Biochemist: The target is a cupin domain-containing protein from Actinomycetota, possibly just one domain of it: MENNDKVWAVHPDTVEPITAENEHIKGHVIVRVLSRHPTVLENTFPPNTWLGKHEHGSDTLYIVKEGEFHIEGERVYYPGDVRFVAKGHAYGPEWAGPNGAKLLIVAVNGQFGTEWL

The starting design is an 82-residue minibinder: RIAYPTLEELRENYPELAELLEELKGEGRTFSRKEFVERATARFRQVVDPGEDPFGFAEFVESLERIAENDFGVKLEPPKRR

Structure prediction before any mutation:
Amino acid sequence: MENNDKVWAVHPDTVEPITAENEHIKGHVIVRVLSRHPTVLENTFPPNTWLGKHEHGSDTLYIVKEGEFHIEGERVYYPGDVRFVAKGHAYGPEWAGPNGAKLLIVAVNGQFGTEWL
Amino acid sequence: RIAYPTLEELRENYPELAELLEELKGEGRTFSRKEFVERATARFRQVVDPGEDPFGFAEFVESLERIAENDFGVKLEPPKRR
């Protein structure tokens, strides 16, 4: 059966990373864009990477693959945890633990975006 | 507020990046994906501050890769495997 647009697969190791950084981030985030429809990112957070309070333009899932991920006012998330946040709900600050973290981020409604507070 | 460009949006809203893709095609060689990302990032920073939306920037560069291969005929090395 020939490949078609209905089925795709990607391994993060085949994707060139791009560094995300700005004044709301202490450190940087290593981003691998795995898919755009839906948006699926693999974000690698070096140790102690910190992000300020923000919200997203889509309902969003965080799935922890490695390390520990902290979100102020919520909890620490461990590998295997699935965390949902609704579109427009502000949260954070957030940070990776001393060993860093690696997350999959999935935008459930298709269009991802980040608004900093 | 970096949008995911279609080919038409790239040519209308980011002509400097469309120009880059023509330049890369004109060089007549195959580029590594790392080199492509570096060239695209450098050109993009002349047009937009990627710090405004750093995650949207990452998605934009990925879109540019696809447009380069599919619509401009730029040759990129296959994705690396682990």

How does it sit on the target?

Structural biologist: It has no reliably predicted position, so there are no starting contacts to describe. The structures here, and the binding verdicts drawn from them, are all computed rather than measured.

Biochemist: The first trial puts R33Y+A58W into the binder. Does it gain or lose affinity?

Structural biologist: It loses predicted affinity. The replacements add aromatic bulk to helices 3 and 4, but neither version docks convincingly, so contacts cannot explain the loss. The start remains the working design, meaning the best so far.

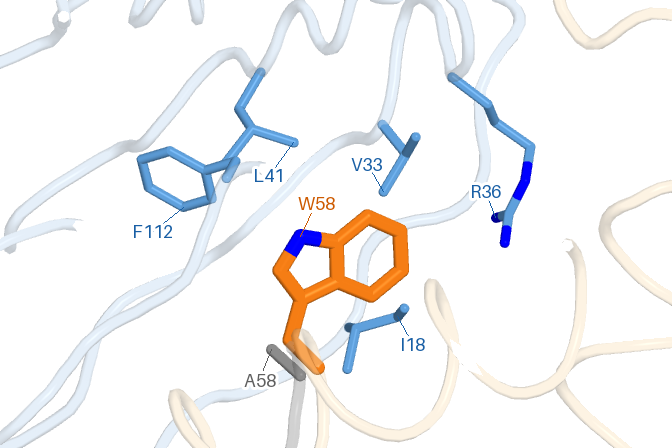
A58W, with the old binder laid onto the new pose, shows the old side chain in gray, the new in orange, and target I18, V33, R36, L41 and F112 in blue. Dashes in these pictures mark polar contacts in a single prediction; some don't hold up in repeat predictions, and the text doesn't count them.

Biochemist: Is E52M+F55M expected to enhance or reduce affinity?

Structural biologist: It is expected to reduce it. Flexible methionines replace a loop acid and an aromatic ring in helix 4. The binder's placement is still uncertain, which leaves the cause open.

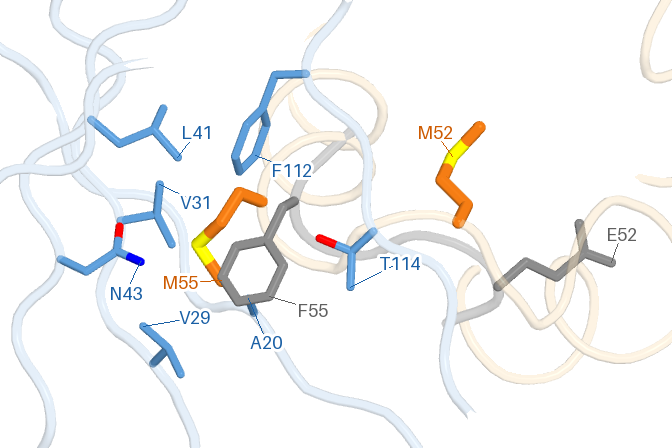
F55M and E52M are shown with target A20, V29, V31 and F112.

Biochemist: Does E62S+R66H make a better binder?

Structural biologist: Yes, a far better one in the predictions, and it becomes the working design. Helix 4 now has a defined seat: its S62 lies against target V33 and hydrogen-bonds to target R36, while its H66 grazes target M1 and R36. A small hydroxyl side chain may fit where glutamate cannot, and removing arginine may ease repulsion from target R36, but the two effects cannot be separated.

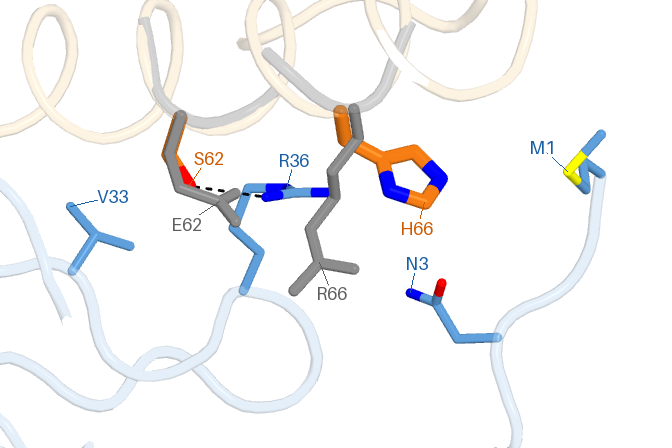
E62S and R66H appear with target M1, N3, V33 and R36.

Biochemist: Does F44A+V61I gain or lose affinity against that?

Structural biologist: It gains predicted affinity, and both replacements are carried forward. Binder position 61, in helix 4, touches target I18 before and after, and the larger isoleucine may fill that hydrophobic contact better. Position 44, in helix 3, has no stable target contact either way, though it could matter indirectly. Elsewhere, binder E52 gains a hydrogen bond to target H24 but approaches the like-charged target E23.

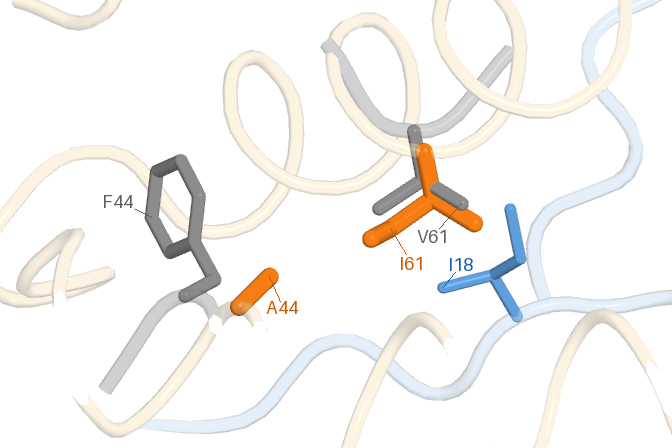
V61I and F44A are shown with target I18.

Biochemist: Should R1T+P79T be enhancing or reducing?

Structural biologist: It is expected to be neither, so the working design stands. The binder's first residue trades a faint touch on target Q111 for contact with G113, and its loop position 79 meets target T14 as either proline or threonine.

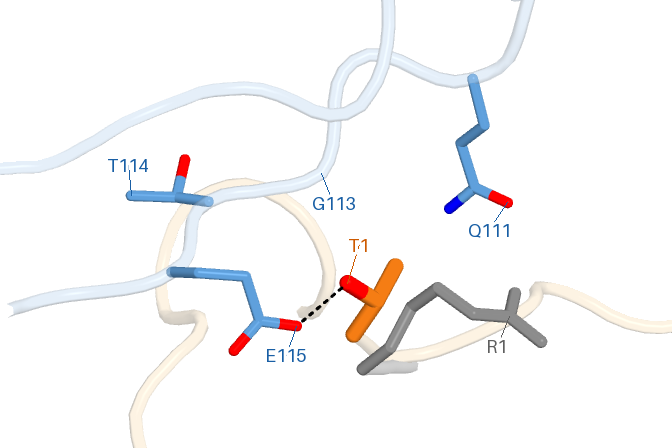
R1T is shown near target Q111, G113, T114 and E115.

Biochemist: Does A58L+E59V improve the binder?

Structural biologist: No, it is predicted to be worse. In helix 4, L58 reaches target A20 as well as the I18 and V31 that alanine touches. Binder V59 stays on target V33 and adds R36, but lacks glutamate's hydrogen bond to target T39. Crowding by leucine or that missing bond could outweigh the added contacts.

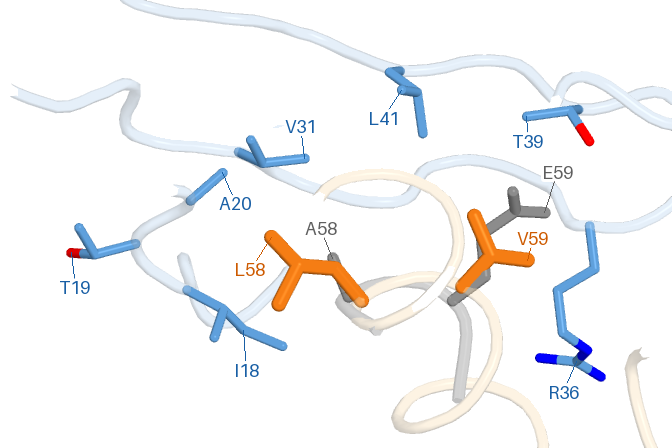
A58L and E59V appear with target I18, A20, V31, R36 and T39.

Biochemist: Does the E52D+R81Y trial gain or lose affinity?

Structural biologist: Neither; predicted affinity is conserved, and the pair is not kept. The binder's shorter D52 loses the hydrogen bond to target H24 but retains its backbone bond and packing with target W116. Binder Y81 gives up a hydrogen bond to target H11 while resting against H11 and T14. Those two loop bonds seem dispensable.

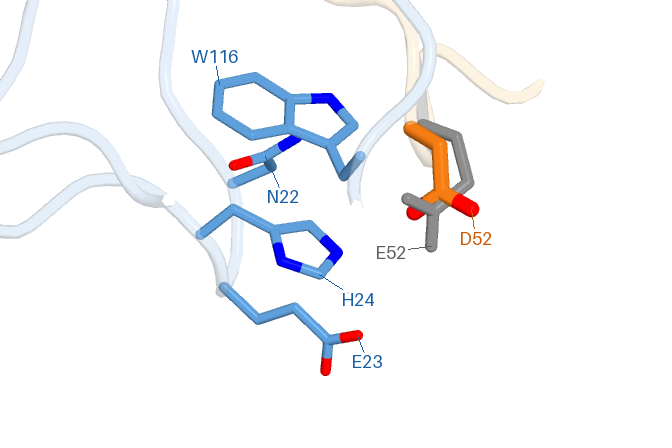
E52D is shown with target N22, E23, H24 and W116.

Biochemist: Is R1E+A3T+F55A expected to strengthen or weaken binding?

Structural biologist: It is expected to weaken it greatly. Binder F55, in helix 4, nestles among target A20, V29, V31, L51, F112 and W116, whereas alanine reaches only F112. Binder positions 1 and 3 lose just glancing contacts with target Q111. Emptying that hydrophobic pocket is the likeliest cause, though the trial does not isolate it.

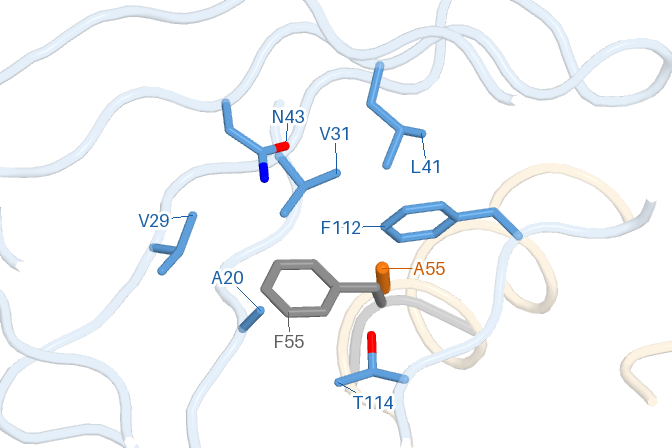
F55A appears among target A20, V29, V31 and F112.

Biochemist: Does A58L+S62D make it a better binder?

Structural biologist: No, a far worse one by prediction, with no dependable docking position. In the working design, A58 sits against target I18 and V31, and S62 bonds to target R36. Aspartate might seem a good partner for arginine, but I infer that this helix face has little room for extra bulk or a partly buried charge.

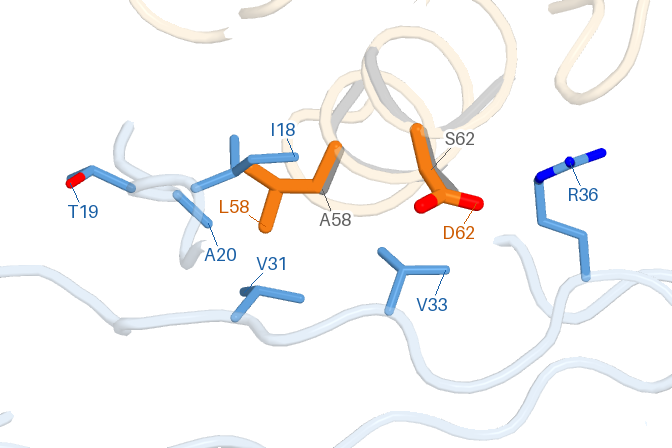
A58L and S62D are laid onto the earlier design's pose, beside target I18, V31, V33 and R36.

Biochemist: Does E59D alone gain or lose affinity?

Structural biologist: It loses modelled affinity. Binder E59 lies against target V33 and hydrogen-bonds to T39, while aspartate contacts target R36 instead. The charge is unchanged, so the shorter reach probably matters. Binder Y4 also loses its bond to the backbone of target R36.

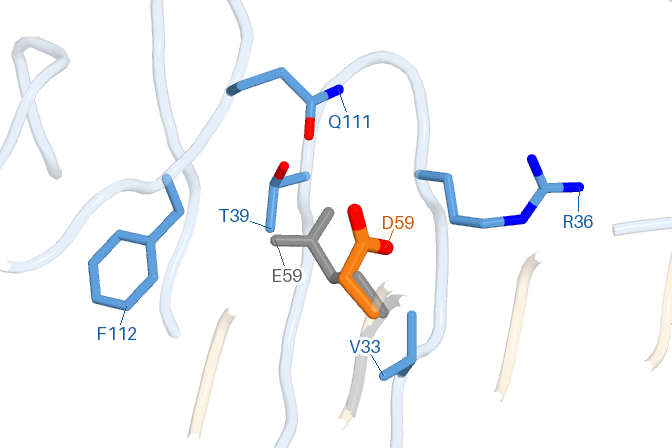
E59D is shown with target V33, R36 and T39.

Biochemist: Would Y4Q+G51V+F55N enhance or reduce affinity?

Structural biologist: A reduction is expected. Binder Q4 preserves tyrosine's hydrogen bonds to target R36 and H37, but V51 loses glycine's backbone bond to target N22. Binder N55 touches target L41 and F112 and bonds to N43, abandoning most of the ring's hydrophobic contacts. That polar bond may be poor compensation, although the loop replacements could contribute too.

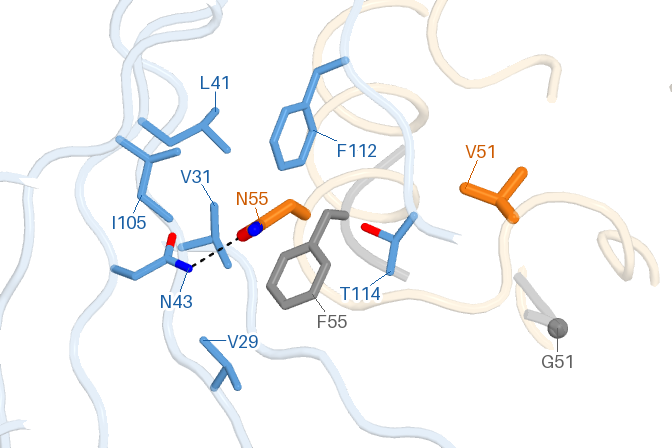
F55N and G51V appear with target V29, V31, L41, N43 and F112.

Biochemist: Is the binder better with D53L+R81H?

Structural biologist: No, it is predicted to be much worse and no longer settles into a clear position. In the working design's loops, D53 only skims target G113 and T114, and R81 touches and hydrogen-bonds to target H11. Those modest contacts do not explain so large a loss.

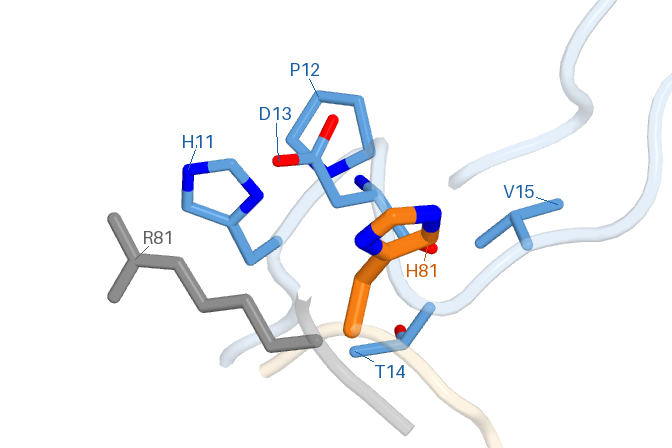
R81H is laid onto the earlier design's pose, near target H11, D13 and T14.

Biochemist: Does Y4Q+P54Y gain or lose affinity?

Structural biologist: It loses a great deal of predicted affinity. Binder P54, just before helix 4, fits against target A20, E21 and N22; tyrosine misses N22, and neighboring binder F55 loses target F112. Binder Q4 keeps target R36 but loses H37. Proline's compact, rigid ring may help seat F55, though either replacement could be responsible.

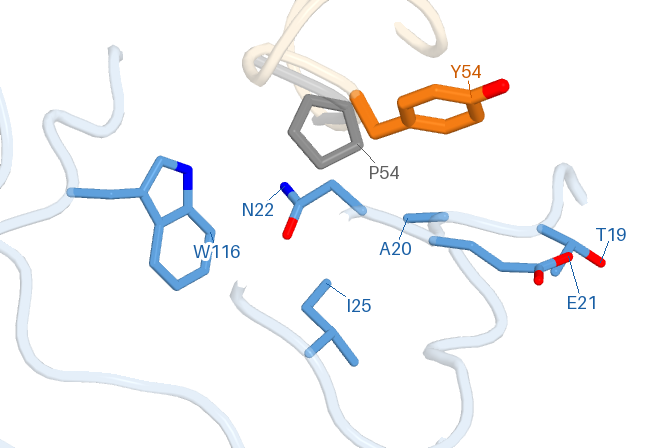
P54Y is shown with target A20, E21, N22, I25 and W116.

Biochemist: Is E52I+A58P+E59I expected to be enhancing or reducing?

Structural biologist: It is expected to be enhancing, and all three enter the working design. Binder I59 exchanges target V33 and T39 for R36 and L41, while P58 keeps alanine's contacts with target I18 and V31. Binder I52 lets go of target H24 and W116 but removes the acid near target E23. Elsewhere, binder R1 gains a salt bridge to target E115. Added hydrophobic packing may help, but no single replacement can take the credit.

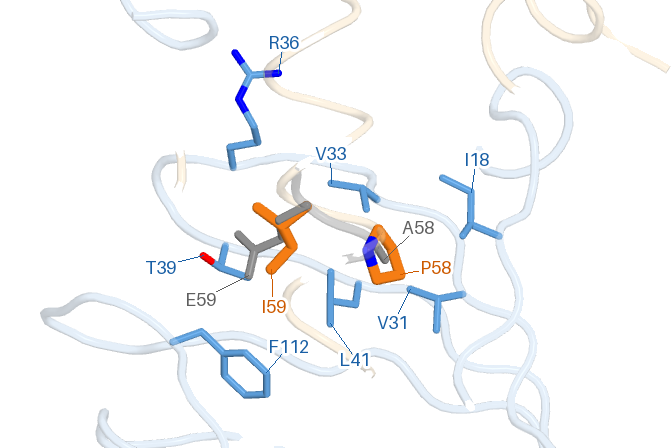
E59I and A58P appear with target I18, V31, R36 and L41.

Biochemist: Does I59D+S63E+K80I improve on that?

Structural biologist: No, the prediction is far worse, and the docking becomes uncertain. Beforehand, binder I59 rests on target R36 and L41, while binder S63 only brushes target R36, and binder K80 target D13 and T14. A short acid beside hydrophobic L41 is a plausible culprit, consistent with E59D.

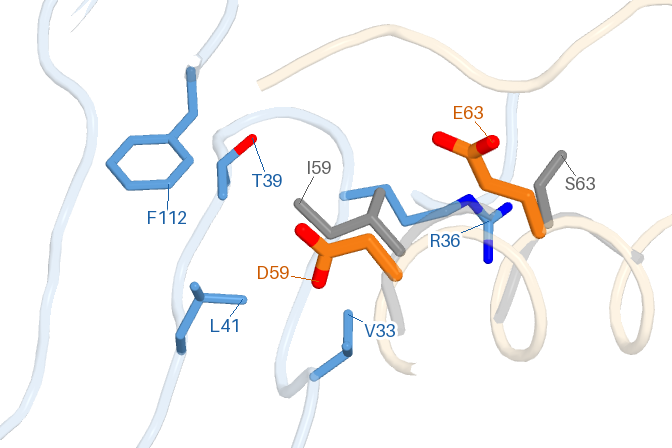
I59D and S63E are laid onto the earlier design's pose, beside target V33, R36 and L41.

Biochemist: Does K34A+P58V gain or lose affinity?

Structural biologist: It loses computed affinity. In helix 3, binder K34 lies against target E16, which alanine hardly reaches. Binder V58 adds target A20 to I18 and V31, as leucine does, again without an overall benefit. Losing a positive charge near an acid could matter, as could a branched side chain shifting helix 4.

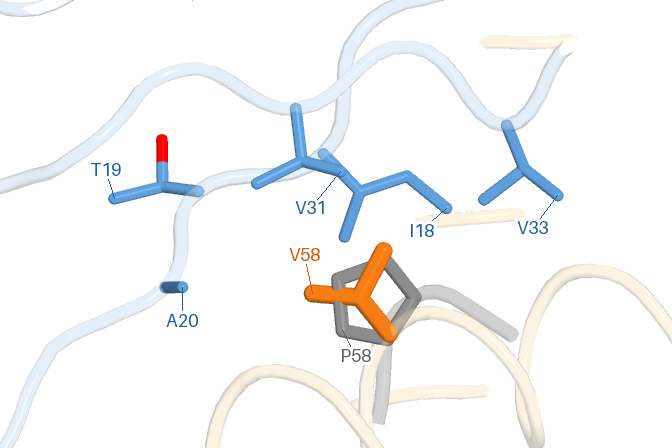
P58V is shown with target I18, A20, V31 and V33.

Biochemist: Should Y4N+T41K+K80P enhance or reduce affinity?

Structural biologist: It is expected to reduce it sharply, leaving no trustworthy placement. In the working design, Y4 lightly touches target Q111 and F112, K80 grazes target D13 and T14, and T41 in helix 3 has no lasting contact. The contacts offer no clear explanation.

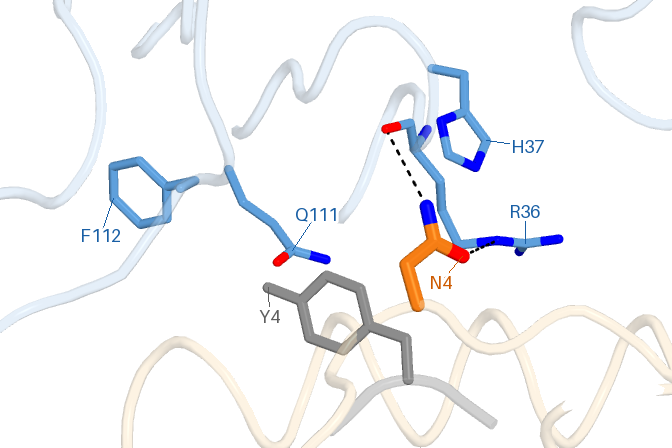
Y4N appears with target R36, H37, Q111 and F112.

Biochemist: Does restoring glutamate with I52E make a better binder?

Structural biologist: No, it is predicted to be no different, and I52 stays. Neither side chain holds a steady target contact here. That suggests the earlier gain from E52I+A58P+E59I comes from binder position 58, 59 or both.

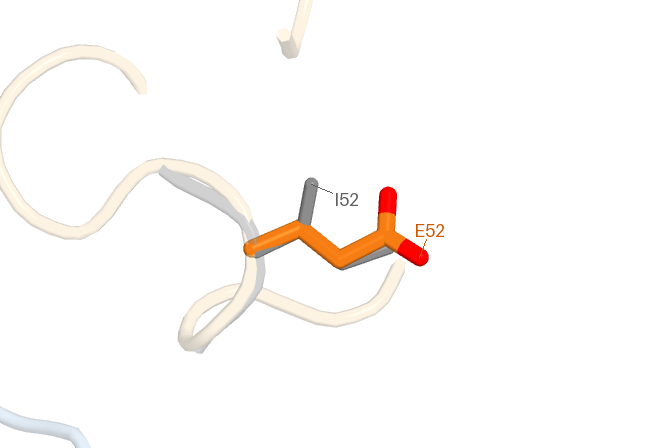
I52E is shown with no target residue close enough to draw.

Biochemist: Does R1M gain or lose affinity?

Structural biologist: It gains predicted affinity and is kept. The salt bridge to target E115 disappears, and the methionine finds no stable partner. However, binder Y4 gains packing against target R36 and a hydrogen bond to T39, and binder F55 regains target F112. The benefit seems indirect, perhaps a subtle reseating.

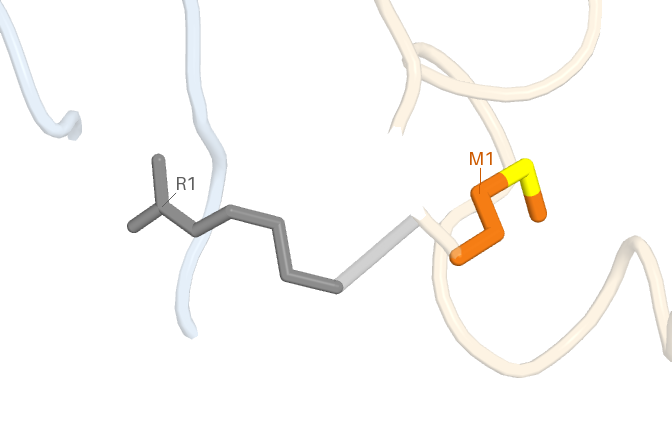
R1M is shown with the old binder laid onto the new pose and no target residue near enough to draw.

Biochemist: Which design is best overall?

Structural biologist: The one carrying R1M+F44A+E52I+A58P+E59I+V61I+E62S+R66H, which has a confidently modelled interface and is predicted to bind far better than the start: MIAYPTLEELRENYPELAELLEELKGEGRTFSRKEFVERATARARQVVDPGIDPFGFPIFISSLEHIAENDFGVKLEPPKRR

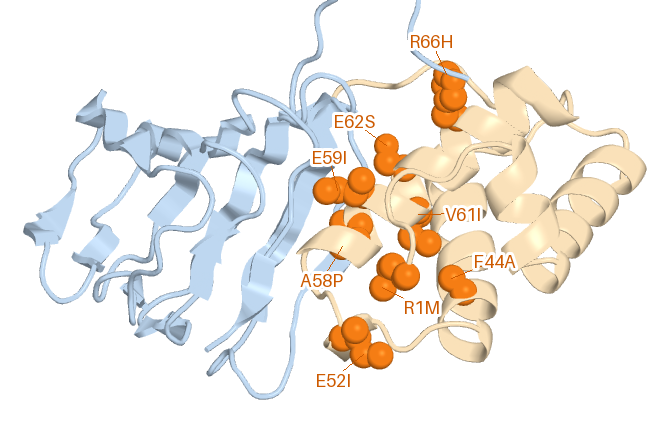
The whole final complex shows the target in pale blue, the binder in pale orange, and side chains that differ from the start as orange spheres.

Biochemist: What does this target want from a binder?

Structural biologist: The predictions favor a hydrophobic face on helix 4 laid across the target's strands. Binder F55 supplies an aromatic ring for the pocket around target V29, V31, F112 and W116, with compact P54 beside it. Binder V37, F57, P58 and I61 gather around target I18, and binder I59 reaches target L41 and F112.

At the polar edges, they favor small S62 together with H66, both hydrogen-bonding to target R36, and H66 also bonds to the backbone of target M1 and E2. Binder Y4 bonds to target T39, the backbone of binder G51 bonds to target N22, and binder K34 meets target E16.

They disfavor aspartate at binder position 59. From combined replacements, and so less certainly, they also argue against losing the ring at 55, bulky or branched residues at 58, tyrosine at 54 and an acid at 62. A close fit along helix 4 appears to count for more than an extra salt bridge or hydrogen bond at the rim.